# Reading a ferritin-like surface with a helical minibinder

An arginine stands on one helix of our target, the ferritin-like domain-containing protein from bacteria. Around it lies a mix of charged and oily side chains, and farther along is a loop bearing lysines and alanines.

Here is the target: MNNSSLSLQDLFLDGLADIYYAENQLVRALPKMAKAANNEDLKKGFQSHLKETEGHVKKVEKIFGIFGEKAKAKKCHAIVGLLAEADEMASENKGETTLDAALIAAAQKVEHYEIGTYGTLHEWAILLENESAADLLQTILDEERAANDALTDLAKSGCNAAATEWAEDDHSDRLRSNKSNRGRCVRMST

And here is the 65-residue binder we started from: NKEEIKKILKKIYDIIYEELKETKKKQFAVYNAADIDYALGDYYFEKGDAYQDILNILDKEIKSL

Predicted starting complex, target first:
Amino acid sequence: MNNSSLSLQDLFLDGLADIYYAENQLVRALPKMAKAANNEDLKKGFQSHLKETEGHVKKVEKIFGIFGEKAKAKKCHAIVGLLAEADEMASENKGETTLDAALIAAAQKVEHYEIGTYGTLHEWAILLENESAADLLQTILDEERAANDALTDLAKSGCNAAATEWAEDDHSDRLRSNKSNRGRCVRMST
Amino acid sequence: NKEEIKKILKKIYDIIYEELKETKKKQFAVYNAADIDYALGDYYFEKGDAYQDILNILDKEIKSL
Repeated sequence: MNNSSLSLQDLFLDGLADIYYAENQLVRALPKMAKAANNEDLKKGFQSHLKETEGHVKKVEKIFGIFGEKAKAKKCHAIVGLLAEADEMASENKGETTLDAALIAAAQKVEHYEIGTYGTLHEWAILLENESAADLLQTILDEERAANDALTDLAKSGCNAAATEWAEDDHSDRLRSNKSNRGRCVRMST
Repeated sequence: NKEEIKKILKKIYDIIYEELKETKKKQFAVYNAADIDYALGDYYFEKGDAYQDILNILDKEIKSL
């Protein structure tokens, strides 16, 4: 019964410090992703989620306070890696029709990481019998799930299809006219 | 003595903690402006990060006493 080194509360607060770092990193990353995105609804999605993420920072600070602690950030290696991959994808697809698809892919990796993390923290808060912390974590979790669903909708509604447009344009031109289409993929018909 | 040093370090900690909170408030304001100044936002981010590093050092020293 006695844990002479670590308790569930210690583990919870350590995980909270980790995700607190991650949320602070996302506050800087989201405006840059919005600026980079081509699709206007995707831009608006990133900006909307920035406001939610700022709210998450404040809610996590409140959860620390419920446990009698000042908020502390602990370097989150997972978010560092995920954001490094996001930066690489954005750079490699800059100026390409694939950029928005790449941004959505990177953003959804982050959302799934957060969903897993907040789900775990929520269950631990329940086990610690802290309803106030659990309620705040549930609110955050619901927002992360909704953000991920919105990204899926944007991907399916056009952002992934836009990444294939040069192939469709070339194929369409080739089929429509022999003298006007000698390449693999050609200009869009728009 | 140790207790006096600990008290001084905690006071400094609280001062830096408030500076961090104010820096984040300014960062959030920059990113929520109609015309985002990304360089200014990055400035406040890096400034806040430096304050957090200092707080982590102070916390370690306080706990060692």

Every structure and outcome here came from a prediction model, and real binding may differ.

At the start, the binder's first helix ran from the target's loop, K70 to A73, across to its V27, P31 and E54. The second helix met that arginine, target R28, and also reached the loop. A script chose the changes, always in the binder, and each trial was built on and compared with the best design so far, which I'll call the reference.

## The loop and the charged patches

In the first trial, K21M rendered the binder stickier toward the target, according to the prediction. The lysine had made no lasting contact, and the methionine only grazed target Y20 and E61. Such light contact explains little, though an oily chain may have sat more comfortably there than a charge. This became the reference.

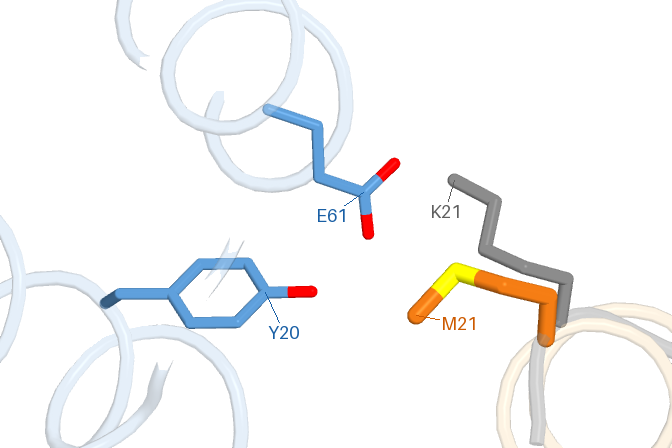
K21M beside target Y20 and E61, with the old side chain in gray, the new one in orange and the target's residues in blue. These views use one predicted model apiece and draw its polar contacts as dashes; the description keeps to bonds found in a majority of the models.

The binder bearing Y17R was predicted to stick far worse than the reference. The tyrosine had lain against target K70 and A71 and hydrogen-bonded to the A71 backbone. With arginine, the model could not place the binder reliably. Plausibly, losing the ring and bringing a positive charge toward a lysine both hurt. We kept the tyrosine.

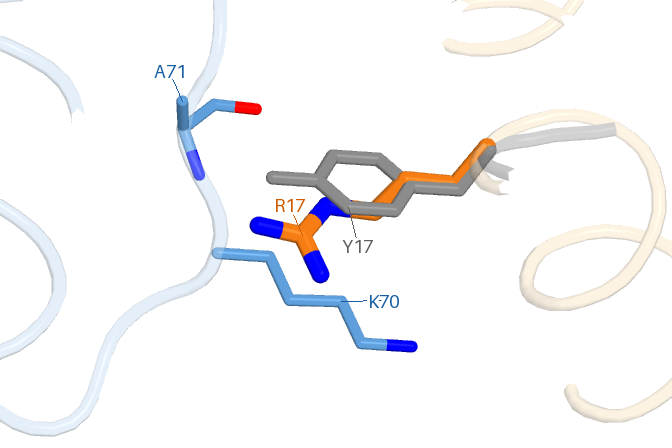
Y17R, laid onto the earlier design's pose, near target K70 and A71.

For the D42M variant, predicted affinity declined steeply. The aspartate had formed salt bridges with target R28 and K32, which a neutral methionine cannot do, and no trustworthy pose emerged. I infer that this positive patch needed its negative partner. The aspartate stayed.

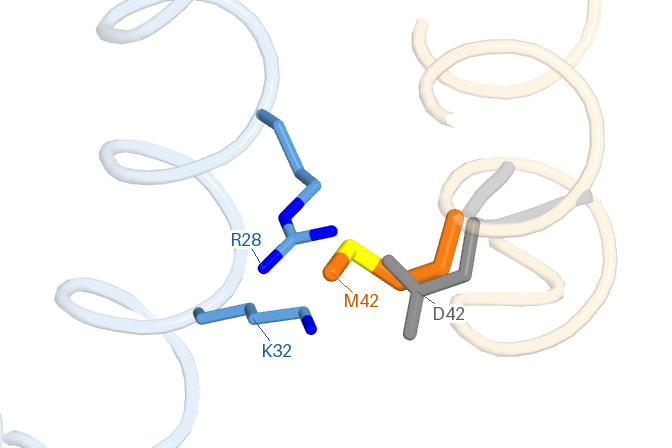
D42M, overlaid on the earlier design's pose, with target R28 and K32.

## The face around target V27 and E54

Next, F28M/N32H made the binder stickier in the model. Methionine kept the phenylalanine's contacts with target V27, E54 and V57, though not K58. Histidine gave up the asparagine's hydrogen bond to target K51, kept one to E54, and rested against both residues. Elsewhere, binder E46 lost its salt bridge to target R28. The added packing may have helped, but this trial cannot divide the credit. Both changes went into the reference.

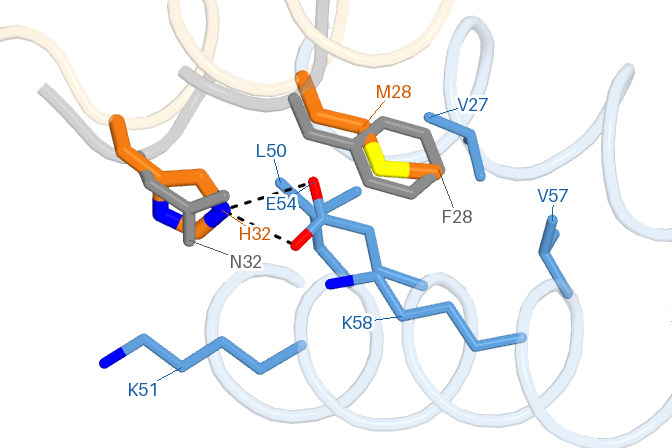
F28M/N32H among target V27, L50, K51, E54, V57 and K58.

With M28Q/Q52P, the binder was expected to hold on far less well than the reference. Glutamine at 28 touched target E54 but let go of V27 and V57, as a polar group might beside oily valines. Proline at 52 still touched target A73 but lost the hydrogen bond to its backbone, and proline also tends to disrupt helices. Either could have been costly, and neither was kept.

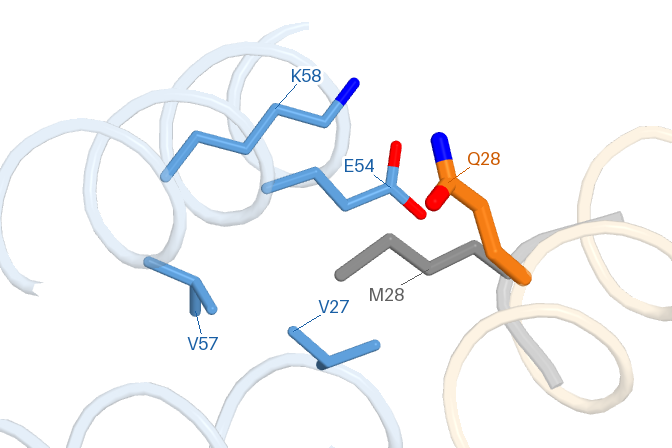
M28Q with target V27, E54, V57 and K58.

For K24Y, computed affinity fell sharply. The lysine had hydrogen-bonded to target N24, whereas the tyrosine leaned on target Y20 and N24. Binder D49 gained a hydrogen bond to target Y21, but binder Y13, H32 and Y38 each lost packing against a target lysine. Perhaps the ring nudged the whole binder out of position. Lysine remained.

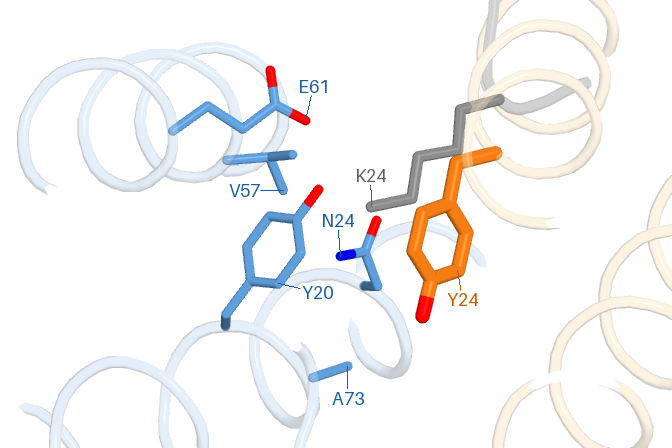
K24Y amid target Y20, N24, V57, E61 and A73.

## The second helix and its neighbors

Y13I/Q52K left the modelled binder about as sticky as before. Isoleucine rested on target K70 as the tyrosine had. Lysine at 52 gave up the hydrogen bond to target A73 but packed against Y21 and A73, while binder M21 settled onto target E61. Gains and losses may have cancelled, and the reference stood.

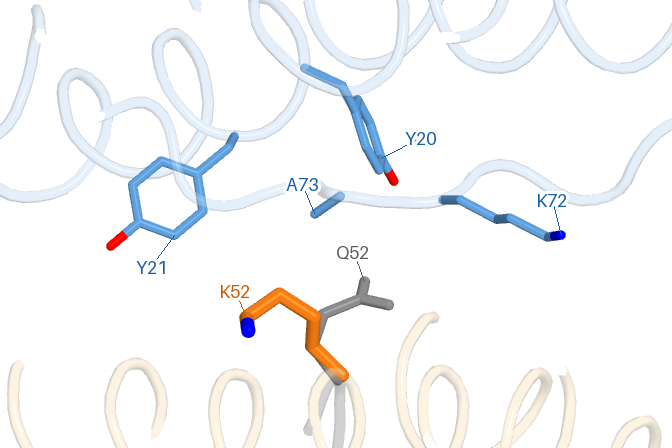
Q52K near target Y20, Y21, K72 and A73.

The binder carrying Y31R/D59T was predicted to stick much more weakly than the reference, and its position became uncertain. Y31 had covered target V27, R28, P31 and L50, a largely oily patch where another arginine would seem unwelcome. D59 had paired with target K72, and threonine has no charge to offer. We cannot say which loss mattered more, and both changes were dropped.

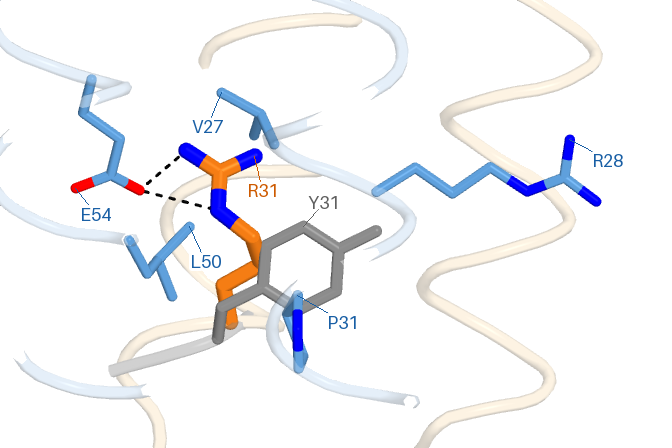
Y31R with target V27, R28, P31, L50 and E54.

For the K25E/Q52F variant, predicted affinity improved. The lysine at 25 had no stable partner, but glutamate formed a salt bridge with target K58. Phenylalanine at 52 traded the backbone hydrogen bond for packing across target Y20, N24 and A73. Matched charges and a broad ring both make chemical sense here, though neither was tested alone. Despite binder Y13 and Y38 slipping off target K70 and K32, this became the reference.

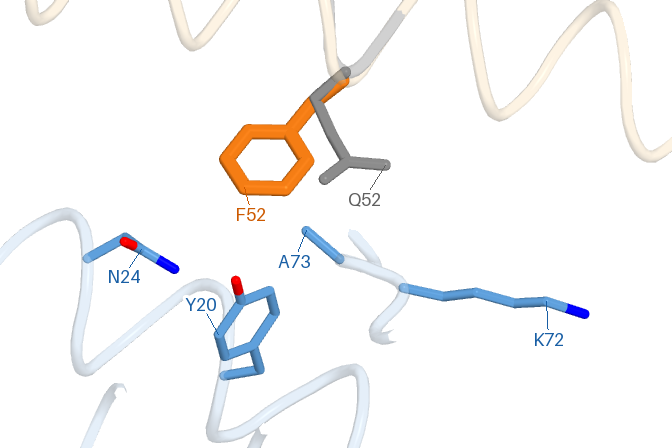
Q52F beside target Y20, N24, K72 and A73.

Then Y38W/F52I rendered the binder less sticky, by the model's estimate. Tryptophan added target K32 to the tyrosine's contacts with P31 and K35. Isoleucine, however, reached only target A73, leaving Y20 and N24, and binder Y31 came away from target L50. I suspect the lost ring at 52, but the tryptophan may have contributed. We kept neither.

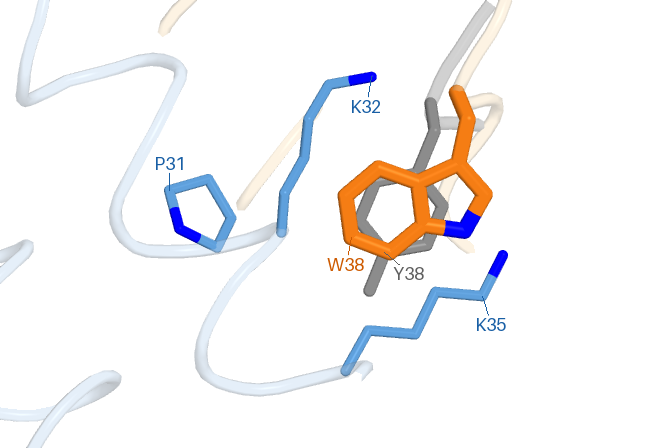
Y38W against target P31, K32 and K35.

## Along the first helix

The binder with Y17M was computed to stick far worse than the reference. Methionine touched target A71 but lost both the packing on K70 and the backbone hydrogen bond, and binder D14 lost its salt bridge to K70 as well. New contacts with target Y20 and Y21 did not compensate. As with arginine, a flexible chain seemed a poor substitute for the ring, so tyrosine stayed.

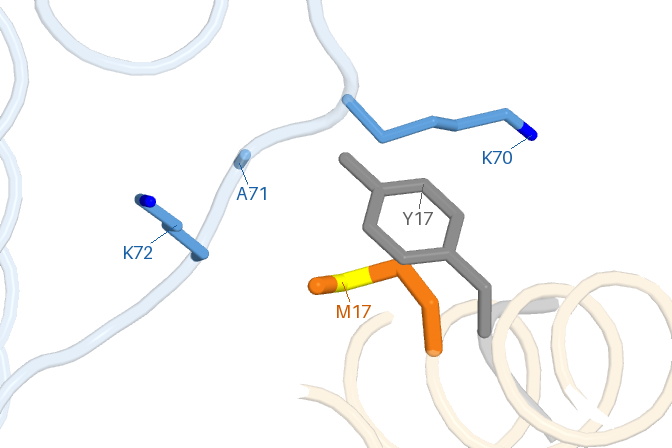
Y17M next to target K70, A71 and K72.

For M28F/D49E, expected affinity held roughly steady. Phenylalanine touched target V27 in addition to E54 and V57, which methionine now contacted. Glutamate hydrogen-bonded to target Q25, which aspartate had only brushed. The extra contacts brought no clear benefit, suggesting that either oily residue could serve at 28. The reference was unchanged.

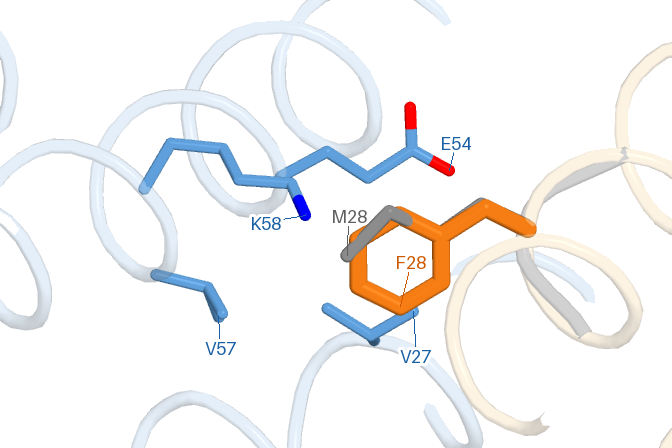
M28F with target V27, E54, V57 and K58.

Y17F/E25R lowered the binder's predicted stickiness. Phenylalanine preserved the packing on target K70 and A71 but had no hydroxyl for the backbone hydrogen bond. Arginine at 25 lost the salt bridge to target K58 and found no lasting replacement. The decline was milder than with the other changes at 17, consistent with the ring doing useful work, but the cost cannot be split between the positions. Neither change was retained.

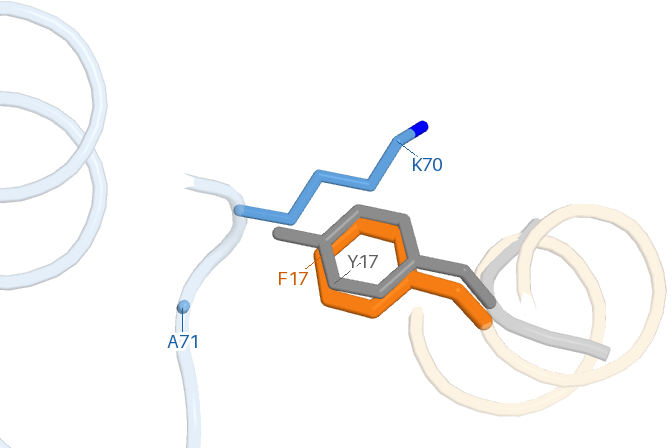
Y17F beside target K70 and A71.

The binder bearing K24A/E46K was expected to stick far more poorly than the reference, and no reliable pose was found. Alanine could not reproduce the lysine's hydrogen bond to target N24 or its salt bridge to E61. E46 had only skimmed target R28, but lysine there would put like charges close together. Either might explain the result, and we set both aside.

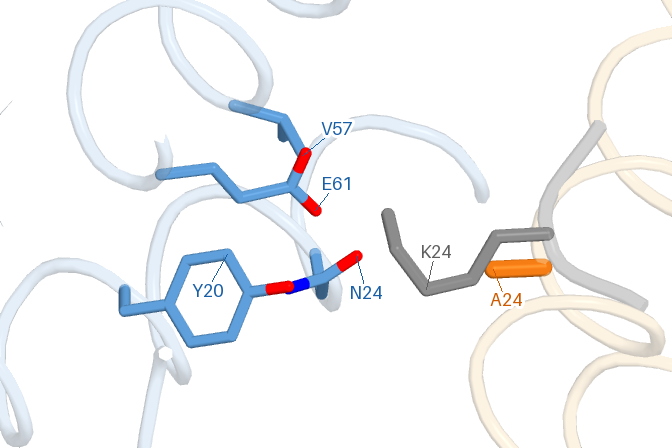
K24A with target Y20, N24, V57 and E61.

For H32Y/D42I, modelled affinity dropped a long way, again without a dependable pose. Histidine had nestled against target K51 and E54, hydrogen-bonding to the latter, and tyrosine may have been too large. Isoleucine removed the charge facing target R28 and K32. Since losing that charge had been very costly with methionine, we need not blame the tyrosine. The reference stayed as it was.

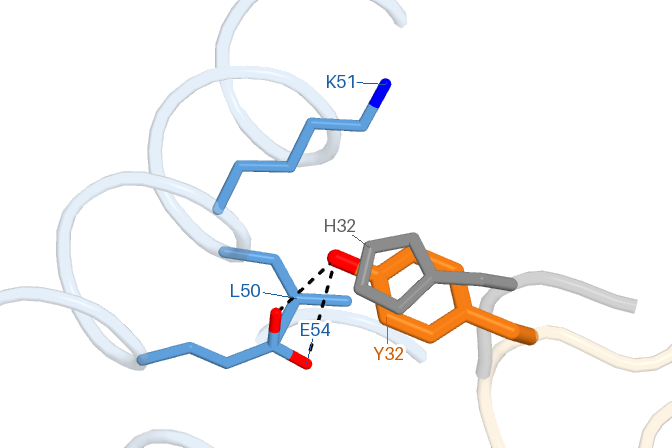
H32Y near target L50, K51 and E54.

## What this surface asks for

The best design overall carried K21M/K25E/F28M/N32H/Q52F. It was predicted to bind far better than the start, with a confidently modelled interface.

Here is its sequence: NKEEIKKILKKIYDIIYEELMETKEKQMAVYHAADIDYALGDYYFEKGDAYFDILNILDKEIKSL

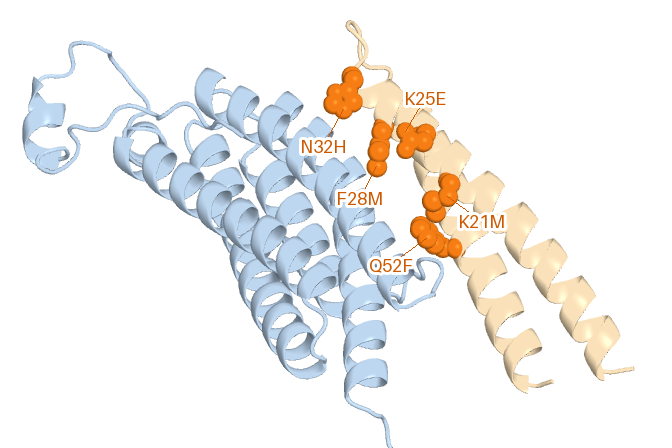
The whole final complex, with the target in pale blue, the binder in pale orange and side chains that differ from the start as orange spheres.

So what should you take away? The clearest evidence came from lone changes. The predictions favored tyrosine at binder position 17 against the target's loop, aspartate at 42 facing target R28 and K32, lysine at 24 by target N24 and E61, and methionine at 21 near target E61.

More tentatively, from paired changes, they favored methionine or phenylalanine at 28 over target V57, tyrosine at 31 on target V27 and P31, histidine at 32 by target E54, and phenylalanine at 52 across target Y20, N24 and A73. Acids at 25 and 59 suited target K58 and K72, just as binder D14, never varied, paired with K70.

They argued against replacing the ring at 17, neutralizing 42 or putting a ring at 24, and less directly against a polar residue at 28, proline at 52 or new positive charges facing the target's lysines and arginine. In these models, the target preferred well-placed acids on its positive patches and close-fitting rings and oily chains between them.